# Antibody swaps against a DUF5615 protein

The target is a DUF5615 domain-containing protein from Pseudomonadota. Its site spans helices, loops and a little strand, mixing acidic side chains with leucines and alanines.

Target sequence: MTESSRPAWLLDENFPEPAVAHLRASGWDVLAISDTHAALDDADVLSLALDEHRWLATFDRDFGDLIFHQKLPPPPLTLLLRVTSYGPEEPAQWIEQLFDQGQLHLGCFHIFDGRTVRRRPQVRVLG

The binder is an antibody Fv, starting as: VH: EVQLVQSGAEVKKPGASVKVSCKASGYTFTSHPMHWVRQAPGQGLEWIGYIKPSDGHATYRRKFQGRVTMTADTSTSTVYMELSSLRSEDTAVYYCARVLEGSPRPSLDYWGQGTLVTVSS VL: DVQVTQSPSSLSASVGDRVTITCRSSQSPLSKYSKRYASWYLHKPGKAPQLLIYETSKLASGVPDRFSGSGSGTDFTLTISSLQPEDFATYYCQQIDRIYLTFGQGTKVEIK

The two are predicted to dock like this:
């Protein structure tokens, strides 16, 4: 079996700077929206993640509406962090733990609440 | 009064590198991203990328990824753009340009005078 | 990649004419929350580009009010209501593709 390379990430603008720095120091390929110009609309964030083949990590529940209700094209993987209180590096640690544990499945929308992860396919198969 | 003063014209051979400087004055240097734009003879404007002087983060147009490096020196309020592996089609006037203050989307309100880089065999 | 195309590529006009230049991107807005903007620049040989219009319709400082901008979505327009001798130049639109700036190919306005 060939070793899989790590996925590239897109982190929305709400990611704490220490978490962005942690992931970069650990060797992850990270595009952080906080590093860019003025804030992008969420639809632009989705399209950028898709076009750059990046897994999206976000705290913003609105991405679920955009993907499932508005039917915008999803990125390869979405991780929604639904945690209200956390240390500034914890989001990076969660990404690393979930990845190392094999919990992140390509093509799925994931919801992490600080303890468990739920997932659902982003693309519906119409029969 | 915002001023962007660039380094002088350069003549380079194919395969070389060039480093163009852009010294800013008249505003808070670390508060504004600096963009680089070029114009080849007879061609339109082409965006290269930008740098945030506050932390050194840069973003480049995909075409230039791997050949361009932007840096900032906050002690001299100067941005540098280095373009490597030069080709004849890199012959252009290179401009630095500042982002317009207060706009939610980047527009470029102050421009340097331009630096002609000529690449010839 | 989003492409930005201006029309026309060149035009000939007389002083006093109304001139309209259009700017179209290859990518539509993805949702009602995804807004697009354009900026317009004037460029004369031997000089740095000059910002005319930002945020689609706002005049940059010191720009005469004969210049105006409009548009939304994929289509933007620069209008010069009464062309003056100093307005013969090349005009560029600039749009933003997420985090990347893109210029149109330019529109050269020449004296007839």
């Amino acid at each position: 079996m060939t070793e899989s390379s790590r996925p590239a990430w897109l982190l929305d603008e709400n990611f704490p700077e220490p978490a962005v720095a942690h992931l970069r120091a650990s060797g992850w390929d990270v595009l952080a929206i906080s590093d860019t110009h003025a804030a992008l609309d969420d639809a632009d964030v989705l399209s950028l993640a898709l076009d750059e083949h990046r897994w999206l990590a976000t705290f913003d529940r609105d991405f679920g509406d955009l993907i499932f209700h508005q039917k915008l094209p999803p990125p390869p993987l979405t991780l929604l962090l639904r945690v209200t209180s956390y240390g500034p590096e914890e989001p990076a640690q969660w990404i690393e733990q979930l990845f190392d544990q094999g919990q992140l499945h390509l093509g799925c929308f994931h919801i992490f609440d600080g303890r468990t992860v739920r997932r659902r396919p982003q693309v519906r198969v119409l029969g | 009064e915002v001023q962007l003063v660039q380094s002088g014209a350069e003549v380079k051979k194919p395969g070389a590198s060039v480093k163009v400087s852009c010294k800013a004055s008249g505003y808070t240097f670390t508060s504004h991203p600096m963009h680089w734009v070029r114009q080849a003879p007879g061609q339109g404007l082409e965006w290269i990328g930008y740098i945030k002087p506050s932390d050194g983060h840069a973003t480049y147009r995909r075409k230039f990824q791997g050949r361009v490096t932007m840096t900032a020196d906050t002690s001299t309020s100067t941005v540098y753009m280095e373009l490597s592996s030069l080709r004849s089609e890199d012959t252009a006037v290179y401009y630095c340009a500042r982002v317009l203050e207060g706009s939610p989307r980047p527009s470029l309100d102050y421009w340097g005078q331009g630096t002609l880089v000529t690449v010839s065999s | 990649d989003v492409q930005v195309t201006q029309s026309p590529s060149s035009l000939s006009a007389s002083v006093g004419d109304r001139v309209t230049i259009t700017c179209r991107s290859s990518q539509s807005p993805l949702s009602k929350y995804s807004k697009r903007y354009a900026s317009w620049y004037l460029h004369k040989p031997g000089k740095a580009p000059q910002l005319l219009i930002y945020e689609t319709s706002k005049l940059a400082s010191g720009v005469p009010d004969r210049f105006s901008g409009s548009g939304s979505g994929t289509d933007f327009t620069l209008t010069i209501s009464s062309l003056q001798p100093e307005d013969f130049a090349t005009y560029y639109c600039q749009q933003i593709d997420r985090i990347y700036l893109t210029f149109g190919q330019g529109t050269k306005v020449e004296i007839k």

Numbering runs sequentially along each chain, and binder residues are labelled heavy or light. Each round modifies the working design, the best so far. All structures and binding effects are computed estimates that await experimental testing.

## Round 1: light R98H

Q: Is the light R98H variant going to bind the target worse?

A: Yes, it is predicted to bind far worse. Light R98, in CDR-L3, lies against target L40, D44 and L48, hydrogen-bonds to S47 and forms a salt bridge with D51. Histidine is shorter and mostly neutral, so it probably cannot do the same, though the variant has no reliable structure. The start remains the working design.

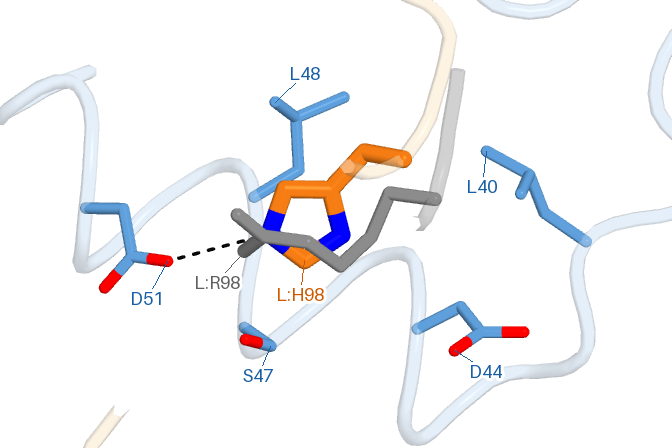
Light R98H, with the old side chain gray, the new one orange, and target L40, D44, S47, L48 and D51 blue. Each close-up shows one of several predicted models, with close polar atoms joined by dashes; the text goes by what most predictions agree on, which may be fewer bonds.

## Round 2: heavy R105G and light S34G

Q: How do heavy R105G and light S34G affect the thermodynamic favourability of binding?

A: Predicted favourability goes down, and both swaps are dropped. Heavy R105 in CDR-H3 hydrogen-bonds to the backbone of target A39, and light S34 in CDR-L1 to target D44. Glycines may forfeit those bonds and loosen the loops, but the new arrangement is uncertain and neither swap is tested alone.

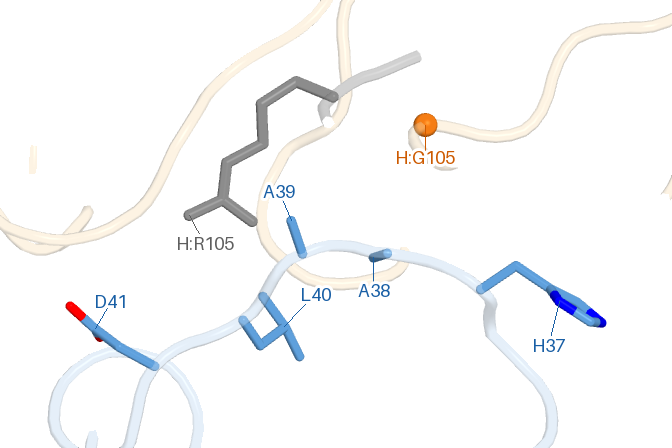
Heavy R105G beside target H37, A38, A39, L40 and D41.

## Round 3: heavy P104K and light R98G

Q: Would a colleague be justified in expecting poorer binding from heavy P104K with light R98G?

A: Yes, computed binding is much poorer, so the working design stands. Heavy P104 in CDR-H3 only grazes target A38, whereas light R98 reaches target S47 and D51. Losing the arginine seems the likelier cause, although the variant cannot be placed reliably.

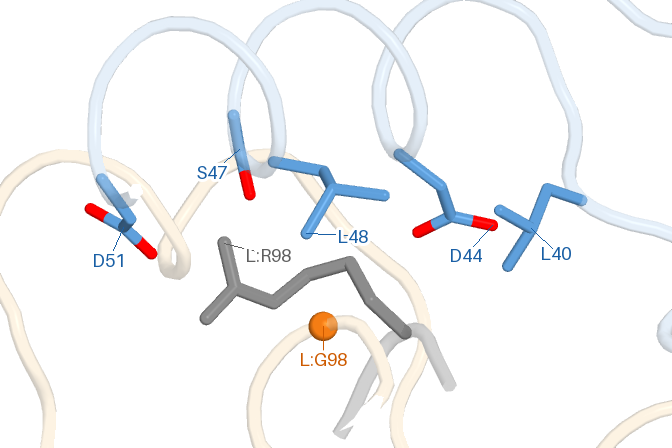
Light R98G with target L40, D44, S47, L48 and D51.

## Round 4: heavy K52E and light Q27L

Q: How would heavy K52E and light Q27L change engagement with the target?

A: They weaken predicted engagement and are set aside. Heavy K52 in CDR-H2 rests against target D35, while light Q27 in CDR-L1 has no lasting contact. Glutamate could repel that aspartate, but there is no dependable structure to confirm this.

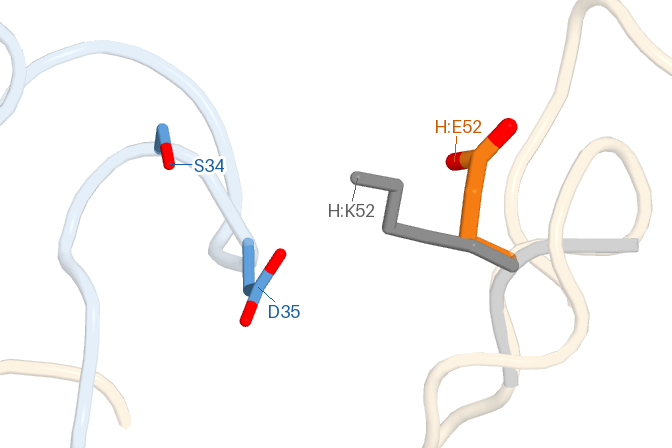
Heavy K52E near target S34 and D35, with the variant overlaid on the earlier design's pose.

## Round 5: heavy P106I and light R98I

Q: Is the effect of heavy P106I and light R98I on affinity positive, negative or null?

A: Strongly negative, by prediction, so neither stays. Heavy P106 in CDR-H3 merely brushes target H37. Isoleucine at light 98 offers hydrophobic bulk but no charge or side-chain hydrogen bonds for target D51 and S47, which may explain the loss. The new contacts are unresolved.

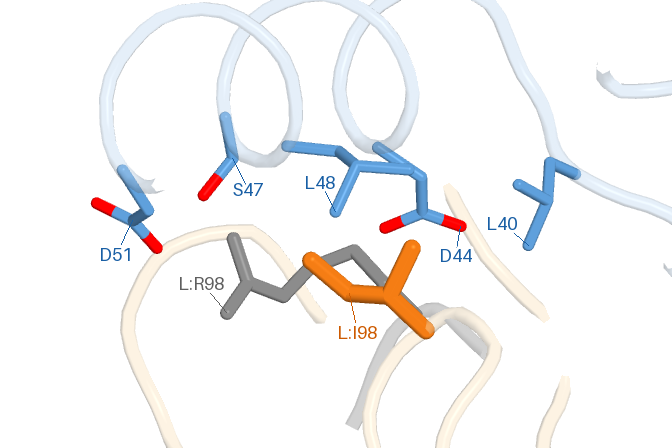
Light R98I among target L40, D44, S47, L48 and D51.

## Round 6: heavy P33L and heavy L100N

Q: Will the variant with heavy P33L and heavy L100N bind worse?

A: No, it is predicted to bind far better. Heavy P33 in CDR-H1 makes no stable contact, but leucine reaches target T36 and H37, plausibly filling unused space. Heavy 100 in CDR-H3 has no steady contact before or after.

Elsewhere, heavy K52 gains a salt bridge to target E17 and heavy E101 a hydrogen bond to target H37, while light L30 leaves target A43 and light R36 loses its bridge to target D44. The credit belongs to the pair, and both swaps enter the working design.

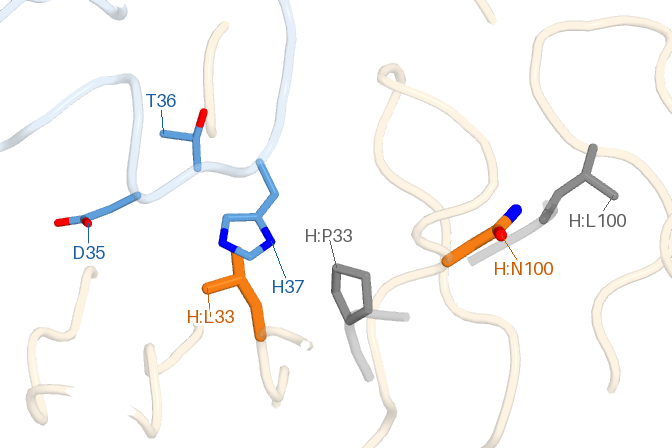
Heavy P33L and heavy L100N with target D35, T36 and H37.

## Round 7: light R98G

Q: What does light R98G alone do to the favourability of binding?

A: Computed favourability falls sharply, so the arginine stays. In the working design it touches target D44 and bonds to S47 and D51. Glycine has no side chain for that job. Although the resulting geometry is uncertain, this lone swap ties the loss to light 98.

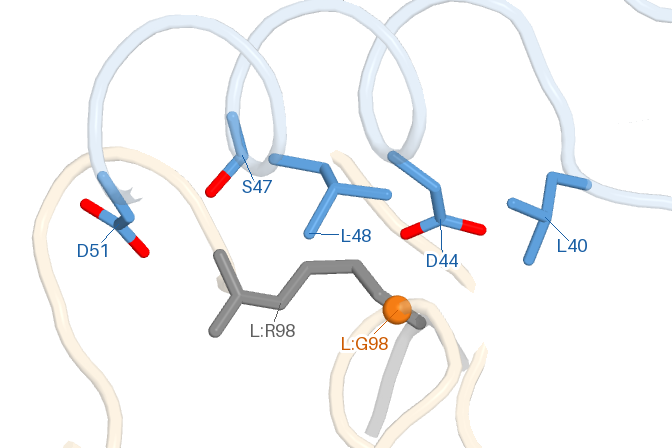
Light R98G beside target L40, D44, S47, L48 and D51.

## Round 8: light L30I and light Y33L

Q: Is it true, as a colleague might think, that light L30I with light Y33L binds more poorly?

A: No, predicted binding is comparable. In CDR-L1, isoleucine at light 30 keeps target S47 and trades L72 for A43 and P73. Leucine at light 33 touches target A43 and L72, as tyrosine does. This patch seems to accept different hydrophobic shapes, but the swaps are not carried forward.

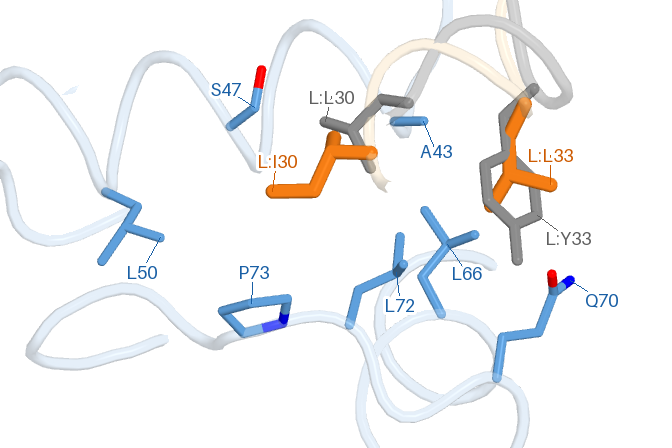
Light Y33L and light L30I with target A43, S47, L50, L66, Q70, L72 and P73.

## Round 9: heavy D55N

Q: How would heavy D55N alter the binder's engagement?

A: It strengthens modelled engagement. Heavy D55 in CDR-H2 forms a salt bridge with target R24 but sits near the negative target D35. Neutral asparagine gives up the bridge and hydrogen-bonds to that aspartate, so relief from repulsion probably outweighs the cost. Heavy R105 also settles against target A39 and light R36 regains target D44, while light Y33 leaves target L72. The swap joins the working design.

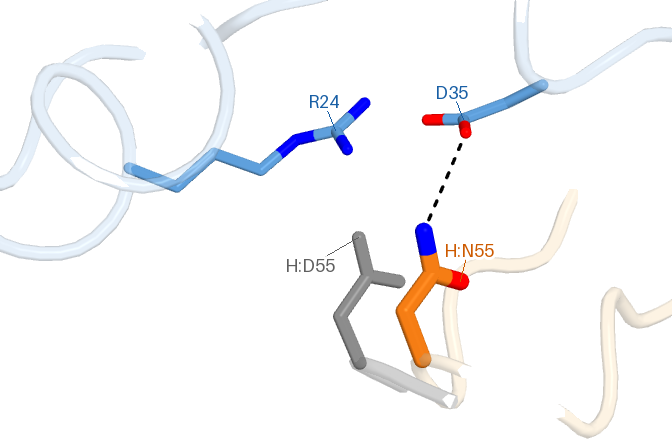
Heavy D55N with target R24 and D35.

## Round 10: light R36N and light R98L

Q: Do light R36N and light R98L have a positive, negative or null effect on affinity?

A: The predicted effect is negative, and both are dropped. Light 36 in CDR-L1 loses its salt bridge to target D44. Leucine at light 98 nestles against target D44, S47 and L48 but lacks the bonds to S47 and D51. Packing apparently cannot fully replace positive charge on this acidic helix.

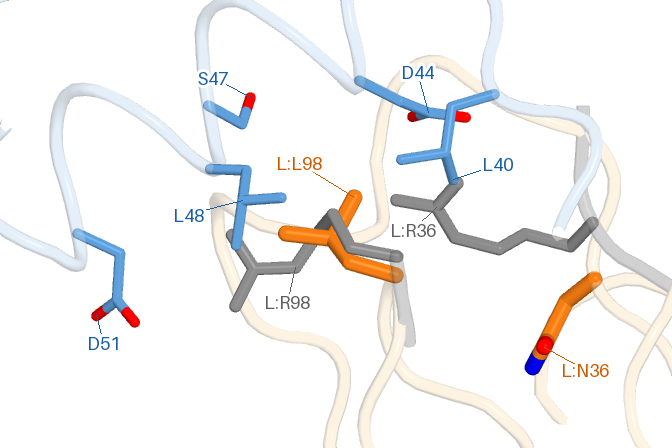
Light R98L and light R36N near target L40, D44, S47, L48 and D51.

## Round 11: heavy Y50E and light R98N

Q: Are heavy Y50E and light R98N going to make binding worse?

A: Yes, far worse in the prediction, so neither is kept. Heavy Y50 in CDR-H2 leans on target T36, whereas glutamate only skims D35 and T36. Asparagine at light 98 touches just target L48, suggesting that a short polar group cannot substitute for arginine. Either swap could contribute.

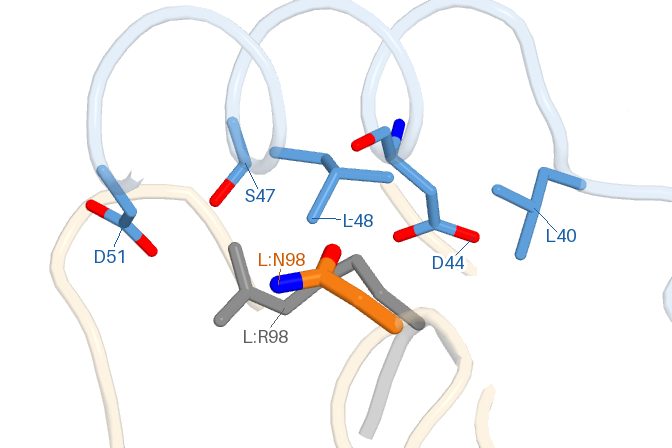
Light R98N with target L40, D44, S47, L48 and D51.

## Round 12: heavy N55A and heavy V99N

Q: How does the favourability of binding respond to heavy N55A and heavy V99N?

A: It is computed to be about the same, and the working design stands. Alanine at heavy 55 loses the hydrogen bond to target D35. Heavy 99 in CDR-H3 eases away from target H37 as heavy E101 moves against it. Unless the swaps offset each other, avoiding negative charge at heavy 55 seems to matter more than the bond.

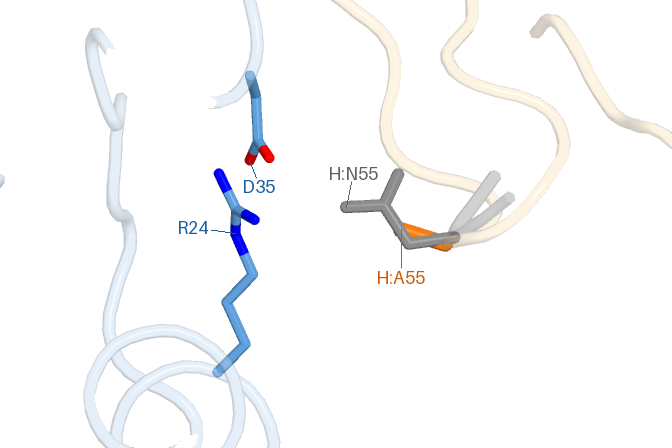
Heavy N55A beside target R24 and D35.

## Round 13: heavy P104K and light R98G

Q: Suppose a colleague expects heavy P104K with light R98G to bind more poorly than the current working design. Does the prediction agree?

A: Yes, by a wide margin, and the pair is discarded. Lysine at heavy 104 keeps the backbone hydrogen bond to target A39 but loses proline's packing. Glycine at light 98 abandons target S47 and D51 and scarcely reaches L48. A new salt bridge from heavy R105 to target D44 apparently cannot compensate.

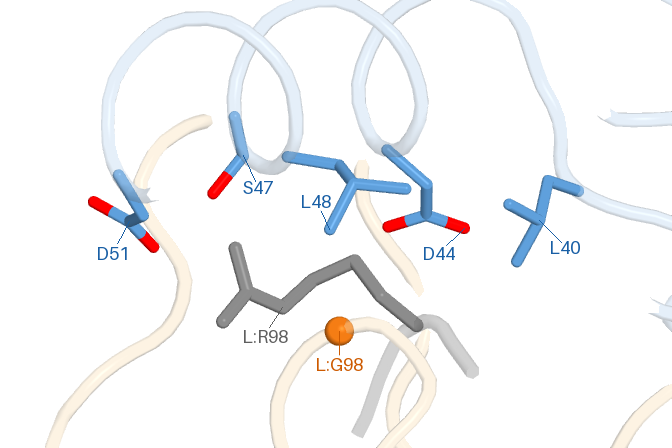
Light R98G among target L40, D44, S47, L48 and D51.

## Round 14: heavy N55D and light K35Y

Q: What would heavy N55D and light K35Y do to engagement?

A: They greatly weaken predicted engagement and are not retained. Aspartate at heavy 55 replaces a hydrogen bond with negative charge near target E17 and D35. Tyrosine at light 35, in CDR-L1, loses the backbone hydrogen bond to target D41. Renewed repulsion fits round 9, though the tyrosine may add to the loss.

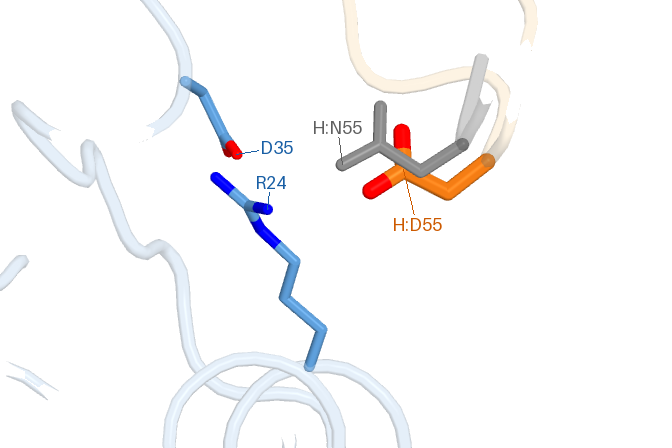
Heavy N55D near target R24 and D35.

## The final design

The best design comes from round 9. It carries heavy P33L, heavy L100N and heavy D55N, and is predicted to bind far better than the start, with a confidently modelled interface.

Final sequence: VH: EVQLVQSGAEVKKPGASVKVSCKASGYTFTSHLMHWVRQAPGQGLEWIGYIKPSNGHATYRRKFQGRVTMTADTSTSTVYMELSSLRSEDTAVYYCARVNEGSPRPSLDYWGQGTLVTVSS VL: DVQVTQSPSSLSASVGDRVTITCRSSQSPLSKYSKRYASWYLHKPGKAPQLLIYETSKLASGVPDRFSGSGSGTDFTLTISSLQPEDFATYYCQQIDRIYLTFGQGTKVEIK

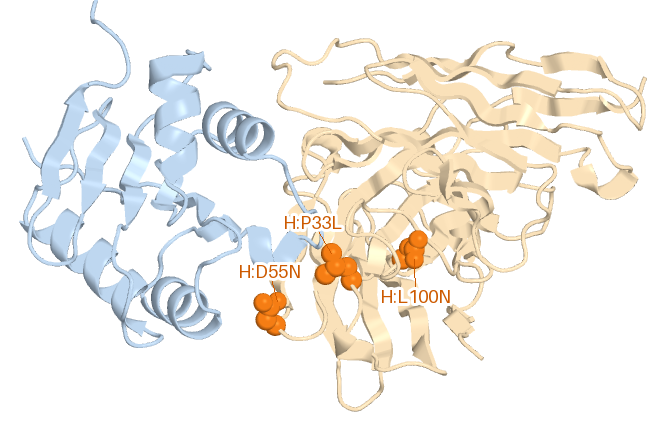
The whole final complex, with the target pale blue, the binder pale orange and side chains changed from the start as orange spheres.

## What this target wants

Above all, the predictions favour arginine at light 98, long and positive enough to bond with target S47 and D51. Every variant replacing it fares worse. Nearby, light S34 and light R36 meet target D44, light I99 covers target L31, L40 and L48, and light Y100 bonds to target E52.

On the heavy chain, they favour leucine at 33, against target T36 and H37, together with asparagine at 100, whose backbone bonds to target H37 in the final model. Heavy 55 does best neutral, while light 30 and 33 tolerate the hydrophobic alternatives tried.

The main thing to avoid, besides losing light R98, is negative charge near target D35. That evidence is clearest at heavy 55, with paired swaps suggesting the same at heavy 50 and 52. Paired results also argue against stripping heavy R105 and light S34 down to glycine.